The target is an aspartyl protease from an Armatimonadota bacterium.

Target sequence: MGHVYVRAKFIGKRGERVFDRVMVDTGATYSVLPPEVAEEIGVVTVTEGEEMEVADGRVISVRVVGAEVEIEGRRGSTLFAVIGGSQPLIGVLTLERLGFRVDPVEGRLEPTRPTGRLLAYGGWW

Starting nanobody, numbered sequentially along the chain: QVQLQESGGGLVQAGGSLRLSCAASGRTDSIYEMGWFRQAPGKEREFVATVNFLTGITVYADFVKGRFTLSRDNAKNMVYLQMNSLKPEDTAVYYCGALAFTNPLTEGGVFKYWGQGTQVTVSS

In silico complex, binder last:
């Protein structure tokens, strides 16, 4: 699996944070935010506890939240797991929401659909 | 579950004004975007205006061009569409819509809700 990093802006009700080097992980369903970033920007809580099985077989309960993300000029609302001790991470739901796929040879994101205001509005169509 | 109720439609002469209201009730905490769409007879439903609740950004269709203003009342989970300088071609059923976050594993991640619509008729 290639290592792809992007600049990402995370936007909530109270503010926004920009990170210059956020890992893209196509093996992750949710994007990830650390709790301090989620609190700072003002996220929307979707569920207080979603059970996730981690690599050692334990099941943990994580908070799932919604926020806006912008990557390479595409903006959309998406879901994040809030995980203590983490760094921001972009998962597959965000890539699908924004219309990206990973090019592992070139190490970058490629658009999967045209950039357009109405086409970029996930959920309406 | 979210319910949307539109009000404020009616018959108005060209050049007149109407204010549409949409009240959201139910599980409104997960709503992240609301807006207005319209559908004239024989045509597909078309975008009019939306507001994103996270960023506060409002987007208008090109044909609106300053005639309509979308606003919201956070305390009441309400959005409004002030429609001025109405034209006969604005005649349509106007629908309130909402997008809400849902659990992606059990509910698809995003759910779209529509109201029943309110008729706006603009006579010449």
């Amino acid at each position: 699996m290639g290592h792809v990093y992007v600049r990402a802006k995370f936007i909530g009700k109270r503010g926004e944070r920009v990170f210059d080097r956020v890992m893209v992980d196509t093996g992750a369903t949710y994007s990830v935010l650390p709790p301090e970033v989620a609190e700072e920007i003002g996220v929307v809580t979707v569920t207080e506890g979603e059970e996730m099985e981690v690599a050692d077989g334990r099941v943990i309960s994580v908070r799932v939240v919604g926020a806006e993300v912008e990557i390479e000029g595409r903006r959309g609302s998406t879901l994040f797991a809030v995980i203590g001790g983490s760094q921001p991470l972009i998962g597959v739901l965000t890539l699908e929401r924004l219309g990206f796929r990973v090019d592992p040879v070139e190490g970058r994101l490629e658009p999967t659909r045209p950039t357009g205001r109405l086409l970029a509005y996930g959920g309406w169509w | 579950q979210v319910q949307l109720q539109e009000s404020g439609g009616g018959l108005v002469q060209a050049g007149g004004s109407l204010r549409l209201s949409c009240a959201a009730s139910g599980r409104t905490d997960s709503i992240y975007e609301m807006g207005w769409f319209r559908q004239a007879p024989g045509k597909e439903r078309e975008f009019v205006a939306t507001v994103n609740f996270l960023t506060g950004i409002t987007v208008y269709a090109d044909f609106v061009k300053g005639r309509f203003t979308l606003s919201r009342d956070n305390a009441k989970n309400m959005v409004y569409l002030q429609m001025n300088s109405l034209k006969p071609e604005d005649t349509a059923v106007y629908y309130c819509g909402a997008l809400a976050f849902t659990n992606p594993l059990t509910e698809g991640g995003v759910f779209k809700y529509w109201g029943q619509g309110t008729q706006v008729t603009v006579s010449s």

All structures and binding outcomes here are computed predictions, untested by experiment.

## Step 1: L99G

Is the L99G variant predicted to bind more strongly or more weakly than the starting design?

Result: More weakly. In the binder's CDR3, L99 rests against target G123 and W124. Glycine removes that side chain and may loosen the loop, but the variant has no reliable modelled placement to confirm a cause.

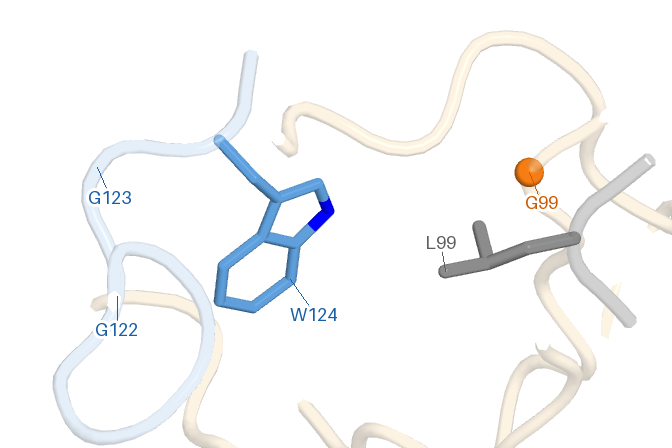
L99G near target G122, G123 and W124, with the old side chain gray, the new one orange and target residues blue. Dashes in these pictures mark polar contacts in a single prediction; the text follows the consensus of the predictions, so the two can differ.

## Step 2: Y32P

If we introduce Y32P, should we expect the binder to improve?

Result: No, expect a decline. Y32 in CDR1 lies against target S77. Proline removes the aromatic ring and constrains the backbone; either could matter, since no dependable complex emerges. The starting design stays.

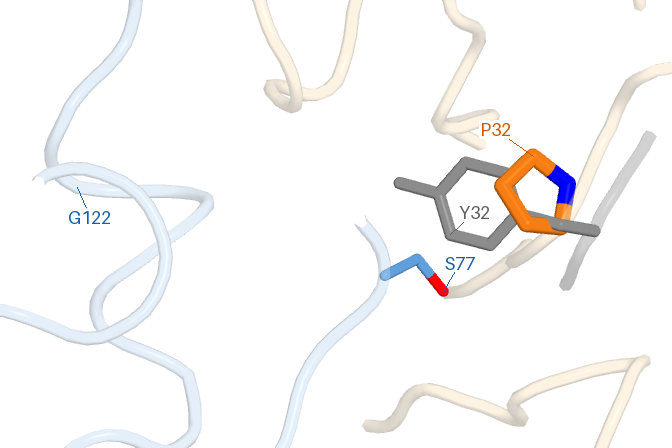
Y32P beside target S77 and G122.

## Step 3: N103L

What is the verdict on N103L?

Result: Predicted to be beneficial. N103 in CDR3 hydrogen-bonds to target E50, whereas leucine nestles against target Y30, V46, T47, E50 and V64. This largely nonpolar patch probably suits a hydrophobic side chain, even though binder P104 loses its packing. N103L is carried forward.

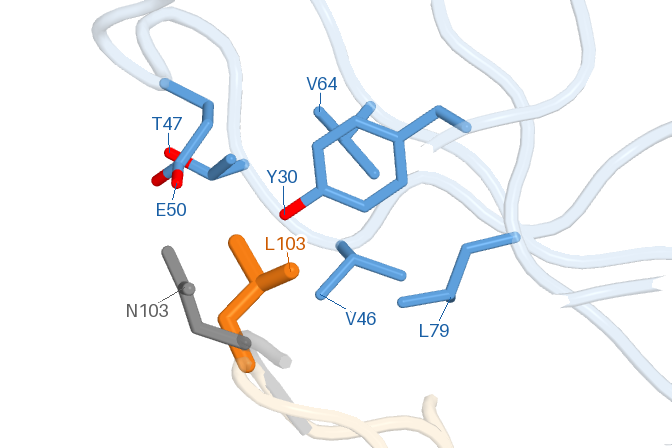
N103L among target Y30, V46, T47, E50 and V64.

## Step 4: V59M and L105F

Where does the variant with V59M and L105F land relative to the running best?

Result: On par, by prediction. Binder position 59 in CDR2 has no consistent target contact either way. In CDR3, F105 keeps leucine's contacts with target L79 and R97, adding T78 and a backbone hydrogen bond to R97, while binder L103 loses target E50. Neither mutation is kept.

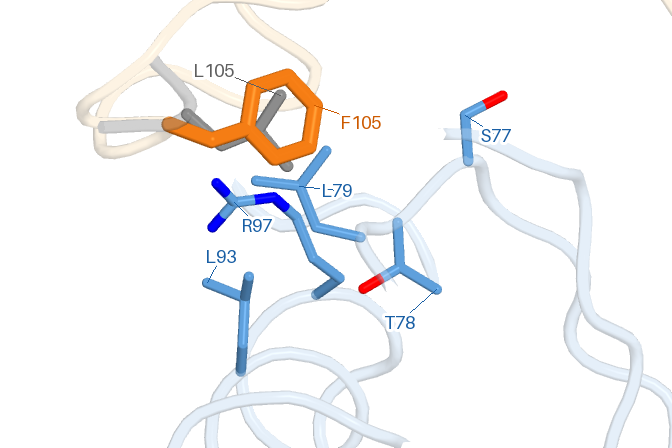
L105F near target T78, L79 and R97.

## Step 5: L54I and L99Q

Do L54I and L99Q damage binding to the target?

Result: They don't; predicted binding improves. In CDR2, I54 retains target A67 and E68 and trades K13 for G12. Binder L99 by now only grazes target Y121, and glutamine finds no lasting partner. A polar residue may suit that loosely packed spot, but the credit cannot be divided. Both join the running best.

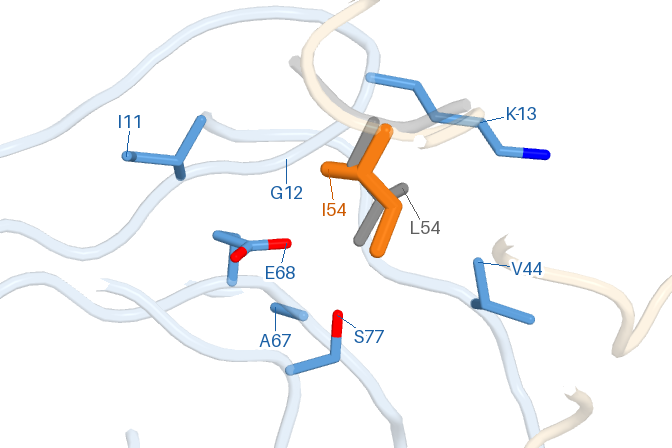
L54I near target G12, K13, A67 and E68.

## Step 6: I57Y and P104Y

With I57Y and P104Y, is the binder stronger or weaker than the running best?

Result: Weaker, as modelled. Binder position 57 in CDR2 only brushes target R75 with either side chain, and position 104 in CDR3 holds no contact before or after. Neighbouring L103 loses target Y30 and V46, suggesting a disturbed loop. The pair is dropped.

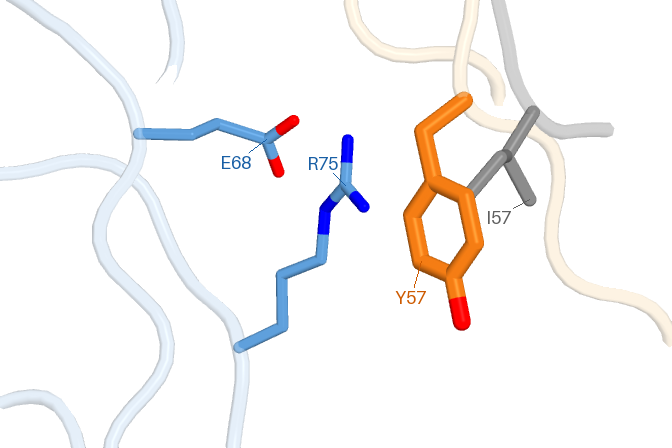
I57Y beside target E68 and R75.

## Step 7: E33Y and G109N

Should we expect improvement from E33Y and G109N?

Result: No, expect a steep decline. E33 in CDR1 forms a salt bridge with target R117, and G109 in CDR3 skims target L118. Neutral tyrosine cannot keep that bridge, a plausible cost, but the variant cannot be placed with confidence. Both are discarded.

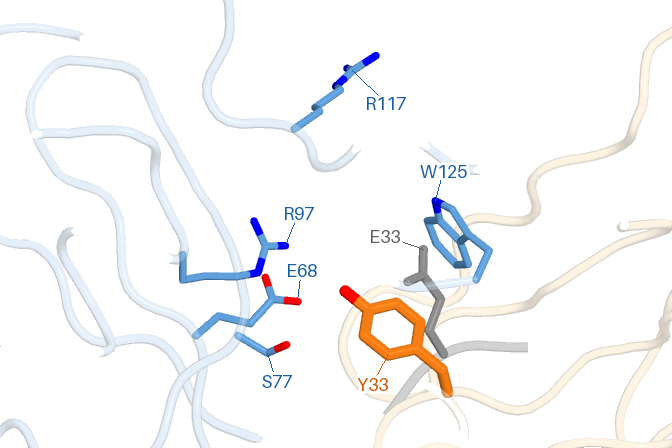
E33Y near target R97, R117 and W125.

## Step 8: G109M and F111Y

How should we judge G109M with F111Y?

Result: Detrimental, the prediction says. In CDR3, M109 swaps glycine's faint contact with target L118 for faint ones with R97, R113 and A120, while Y111 loses phenylalanine's light touch on target W125. Such marginal contacts do not explain the decline. Neither mutation stays.

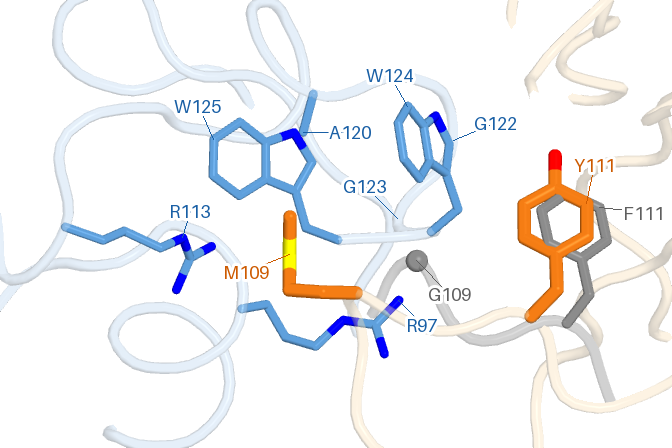
G109M and F111Y near target R97, R113, A120 and W125.

## Step 9: E33R

Where does E33R stand against the running best?

Result: Far below it in predicted binding. The salt bridge to target R117 disappears, and the new arginine sits near target R97, positive beside positive. Binder L105 also loses its packing on R97. Charge reversal probably suits this basic surface poorly, and E33 stays.

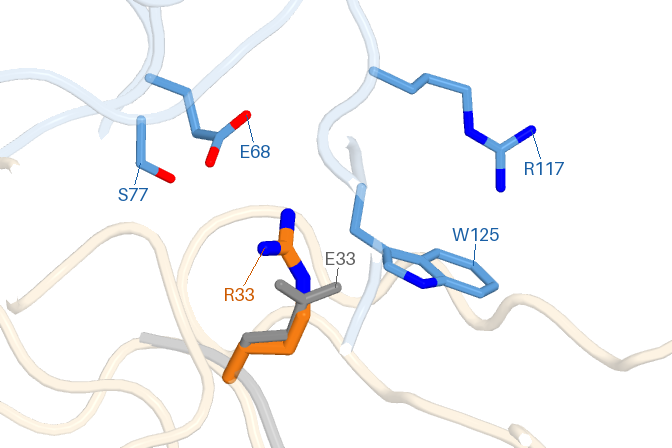
E33R near target E68, S77, R117 and W125.

## Step 10: Y32F and F111I

Is binding harmed by Y32F and F111I?

Result: It isn't; computed binding improves. Lacking tyrosine's hydroxyl, F32 gives up a hydrogen bond to target R97 but still lies against S77. Binder position 111 loses its slight contact with target W125.

The nanobody also repositions. Its E33 leaves target R117 to hydrogen-bond and pack with W124, which binder T50 now meets too. Enclosing that tryptophan may outweigh some lost CDR3 packing. Both mutations are carried forward.

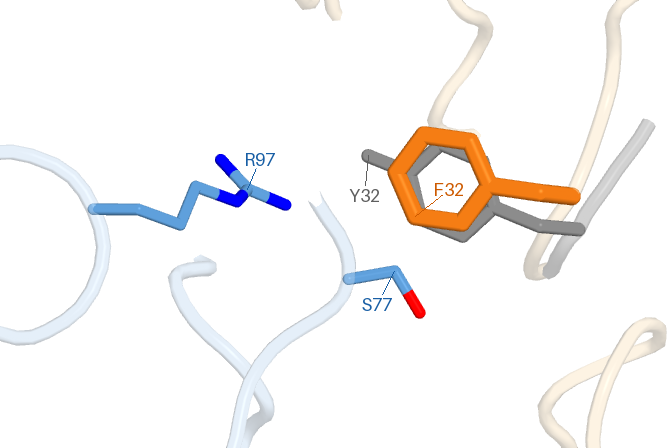
Y32F beside target S77 and R97.

## Step 11: F32Y

Does F32Y make a stronger or weaker binder than the running best?

Result: Much weaker, by prediction. Either ring meets target S77, but with tyrosine the binder shifts: its T50 loses target W124, its T55 loses I11, and its Q99 loses a hydrogen bond to R97. This reversal isolates the hydroxyl, which seems to favor a poorer orientation when I111 is present. F32 stays.

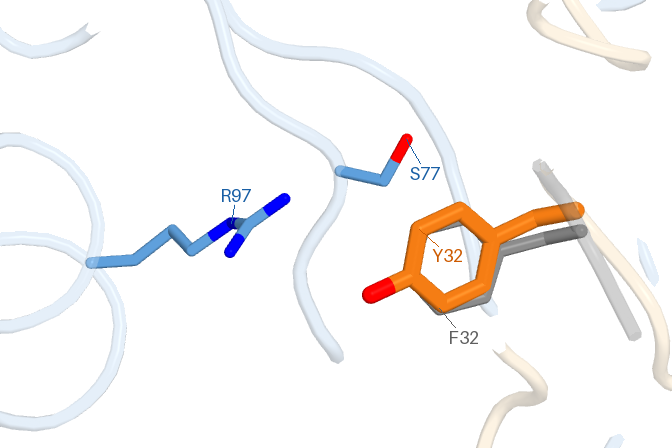
F32Y beside target S77 and R97.

## Step 12: F53L and I57Y

If we make F53L and I57Y, should the binder improve?

Result: No, expect no meaningful change. In CDR2, position 53 loses a glancing contact with target K13, while Y57 settles against target R75, which isoleucine only brushes. Binder T55 gains a hydrogen bond to target E68, but I54 loses target A67. Gains and losses may cancel, and neither mutation is kept.

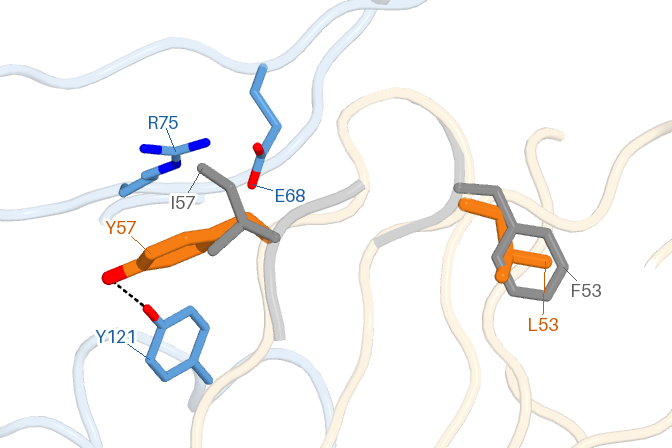
I57Y and F53L with target E68, R75 and Y121.

## Step 13: N52H and K112Q

What is the verdict on N52H with K112Q?

Result: Predicted to be detrimental. H52 in CDR2 preserves asparagine's hydrogen bonds to target E68 and S77. Q112 in CDR3 removes a positive charge near target R97, but also lysine's packing on W124. As the binder moves, its E33 and T50 lose W124 too, perhaps outweighing any relief from repulsion. The pair is set aside.

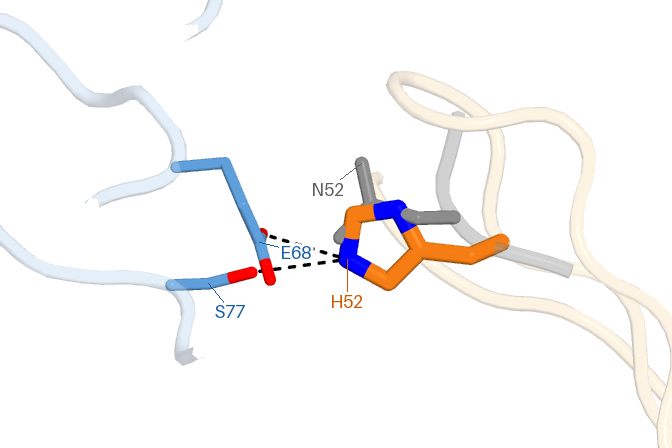
N52H beside target E68 and S77.

## Step 14: F53L and Q99S

Where do F53L and Q99S place the design relative to the running best?

Result: Far below it, as modelled. Binder position 53 grazes target K13 either way. In the running best, Q99 now hydrogen-bonds to target R97 and the G122 backbone and leans on W124. The shorter serine does none of this, and binder E33 and F37 slip off W124, which may contribute. Neither mutation is retained.

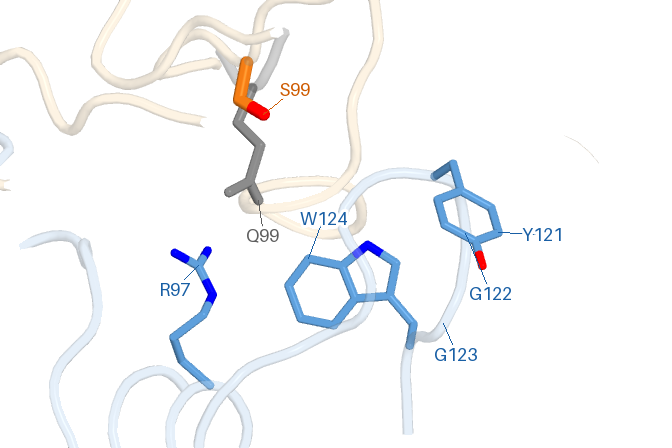
Q99S near target R97, G122 and W124.

## Step 15: G35M and F101V

Do G35M and F101V hurt binding?

Result: They do; predicted binding suffers. F101 in CDR3 spans target V46, G66, S77, T78 and L79, whereas valine reaches only V46 and T47, probably being too small for that surface. In CDR1, M35 presses on target W124, which glycine hardly reaches, but the binder shifts and its E33 loses W124. Both are dropped.

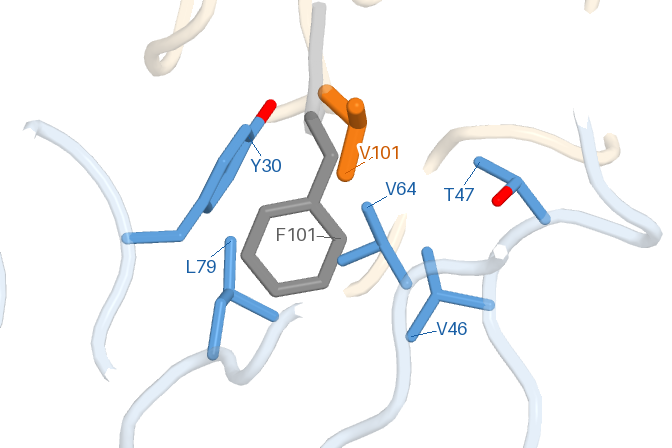
F101V near target V46, T47 and L79, with the old binder overlaid on the new pose.

## Step 16: S30I and Q99G

Is the variant with S30I and Q99G stronger or weaker than the running best?

Result: Neither; it is predicted to be about on par. G99 loses all of glutamine's contacts, and binder E33 and F37 leave target W124. In CDR1, I30 lightly touches target V44 and T45, where serine has no stable contact, and R27 gains hydrogen bonds to the target backbone at T45 and V46. This shifted arrangement may compensate. The running best is unchanged.

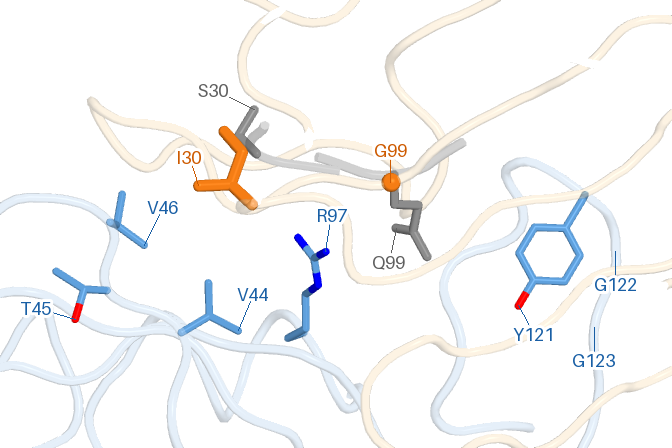
Q99G and S30I with target V44, T45, R97 and G122.

## Step 17: F32L

Should we expect F32L to improve the binder?

Result: No, expect a large decline. Leucine still meets target S77, but CDR3 contacts change: binder F101 loses S77 and L103 loses target V46 and T47, although L105 gains contacts. The ring of F32 may help position that loop, and it stays.

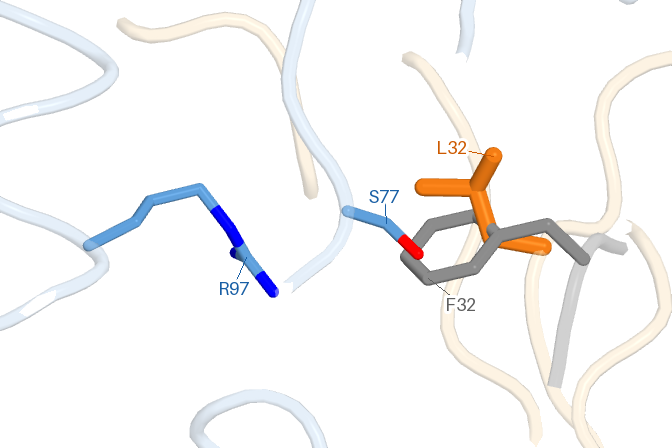
F32L beside target S77 and R97.

## Step 18: E33M and Q99D

How should we judge E33M with Q99D?

Result: Strongly detrimental, by prediction. Both binder positions abandon target W124 for Y121, and position 99 loses its hydrogen bonds to target R97 and G122. Binder F37 and T50 also lose W124 as the complex rearranges. Y121 seems a poor substitute, though neither mutation can be blamed alone. Both are discarded.

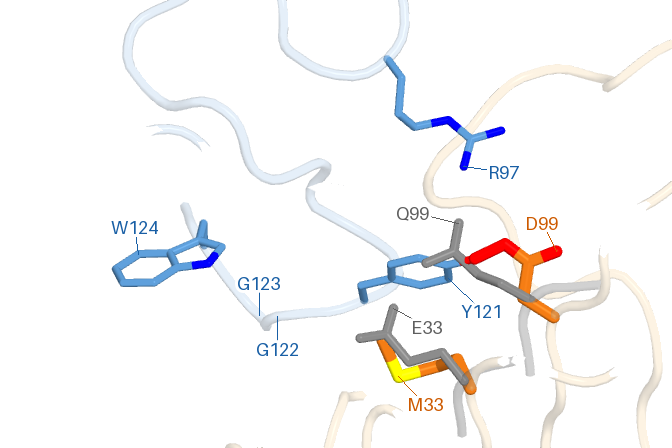
Q99D and E33M near target R97, Y121, G122 and W124.

## What this target wants

The overall best is the design from step 10, carrying Y32F, L54I, L99Q, N103L and F111I. It is predicted to bind far better than the start, with a confidently modelled interface.

Final sequence: QVQLQESGGGLVQAGGSLRLSCAASGRTDSIFEMGWFRQAPGKEREFVATVNFITGITVYADFVKGRFTLSRDNAKNMVYLQMNSLKPEDTAVYYCGAQAFTLPLTEGGVIKYWGQGTQVTVSS

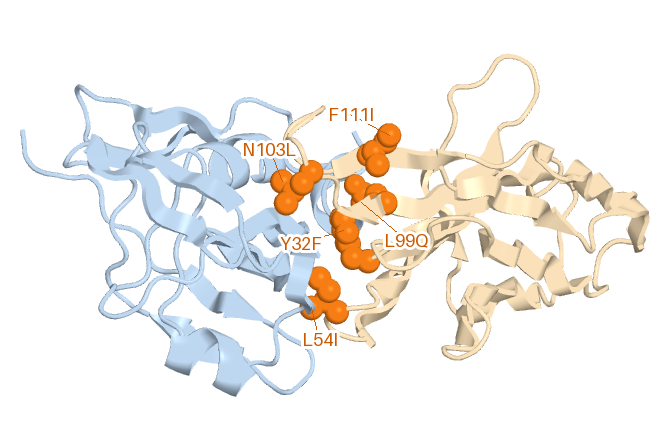
The final complex, with the target pale blue, the binder pale orange and side chains that differ from the start as orange spheres.

The predictions favor hydrophobic CDR3 side chains on the target's strands: leucine at binder 103 against V46, T47 and V64, and phenylalanine at 101 across V46, G66 and S77 to L79. At binder 32, they favor phenylalanine over tyrosine or leucine. Single mutations support the choices at 32 and 103, while the evidence for 101 comes from a pair.

They also favor surrounding target W124 with binder E33, F37, T50, Q99, K112 and W114, with glutamate at 33 and glutamine at 99 supplying hydrogen bonds. In CDR2, polar N52 bonds to target E68 and S77, beside the nonpolar packing of I54.

The predictions argue against proline at binder 32, arginine at 33 and, usually, changes that pull the binder off W124. That last preference has an exception: the variant pairing S30I with Q99G holds level, possibly through new contacts elsewhere.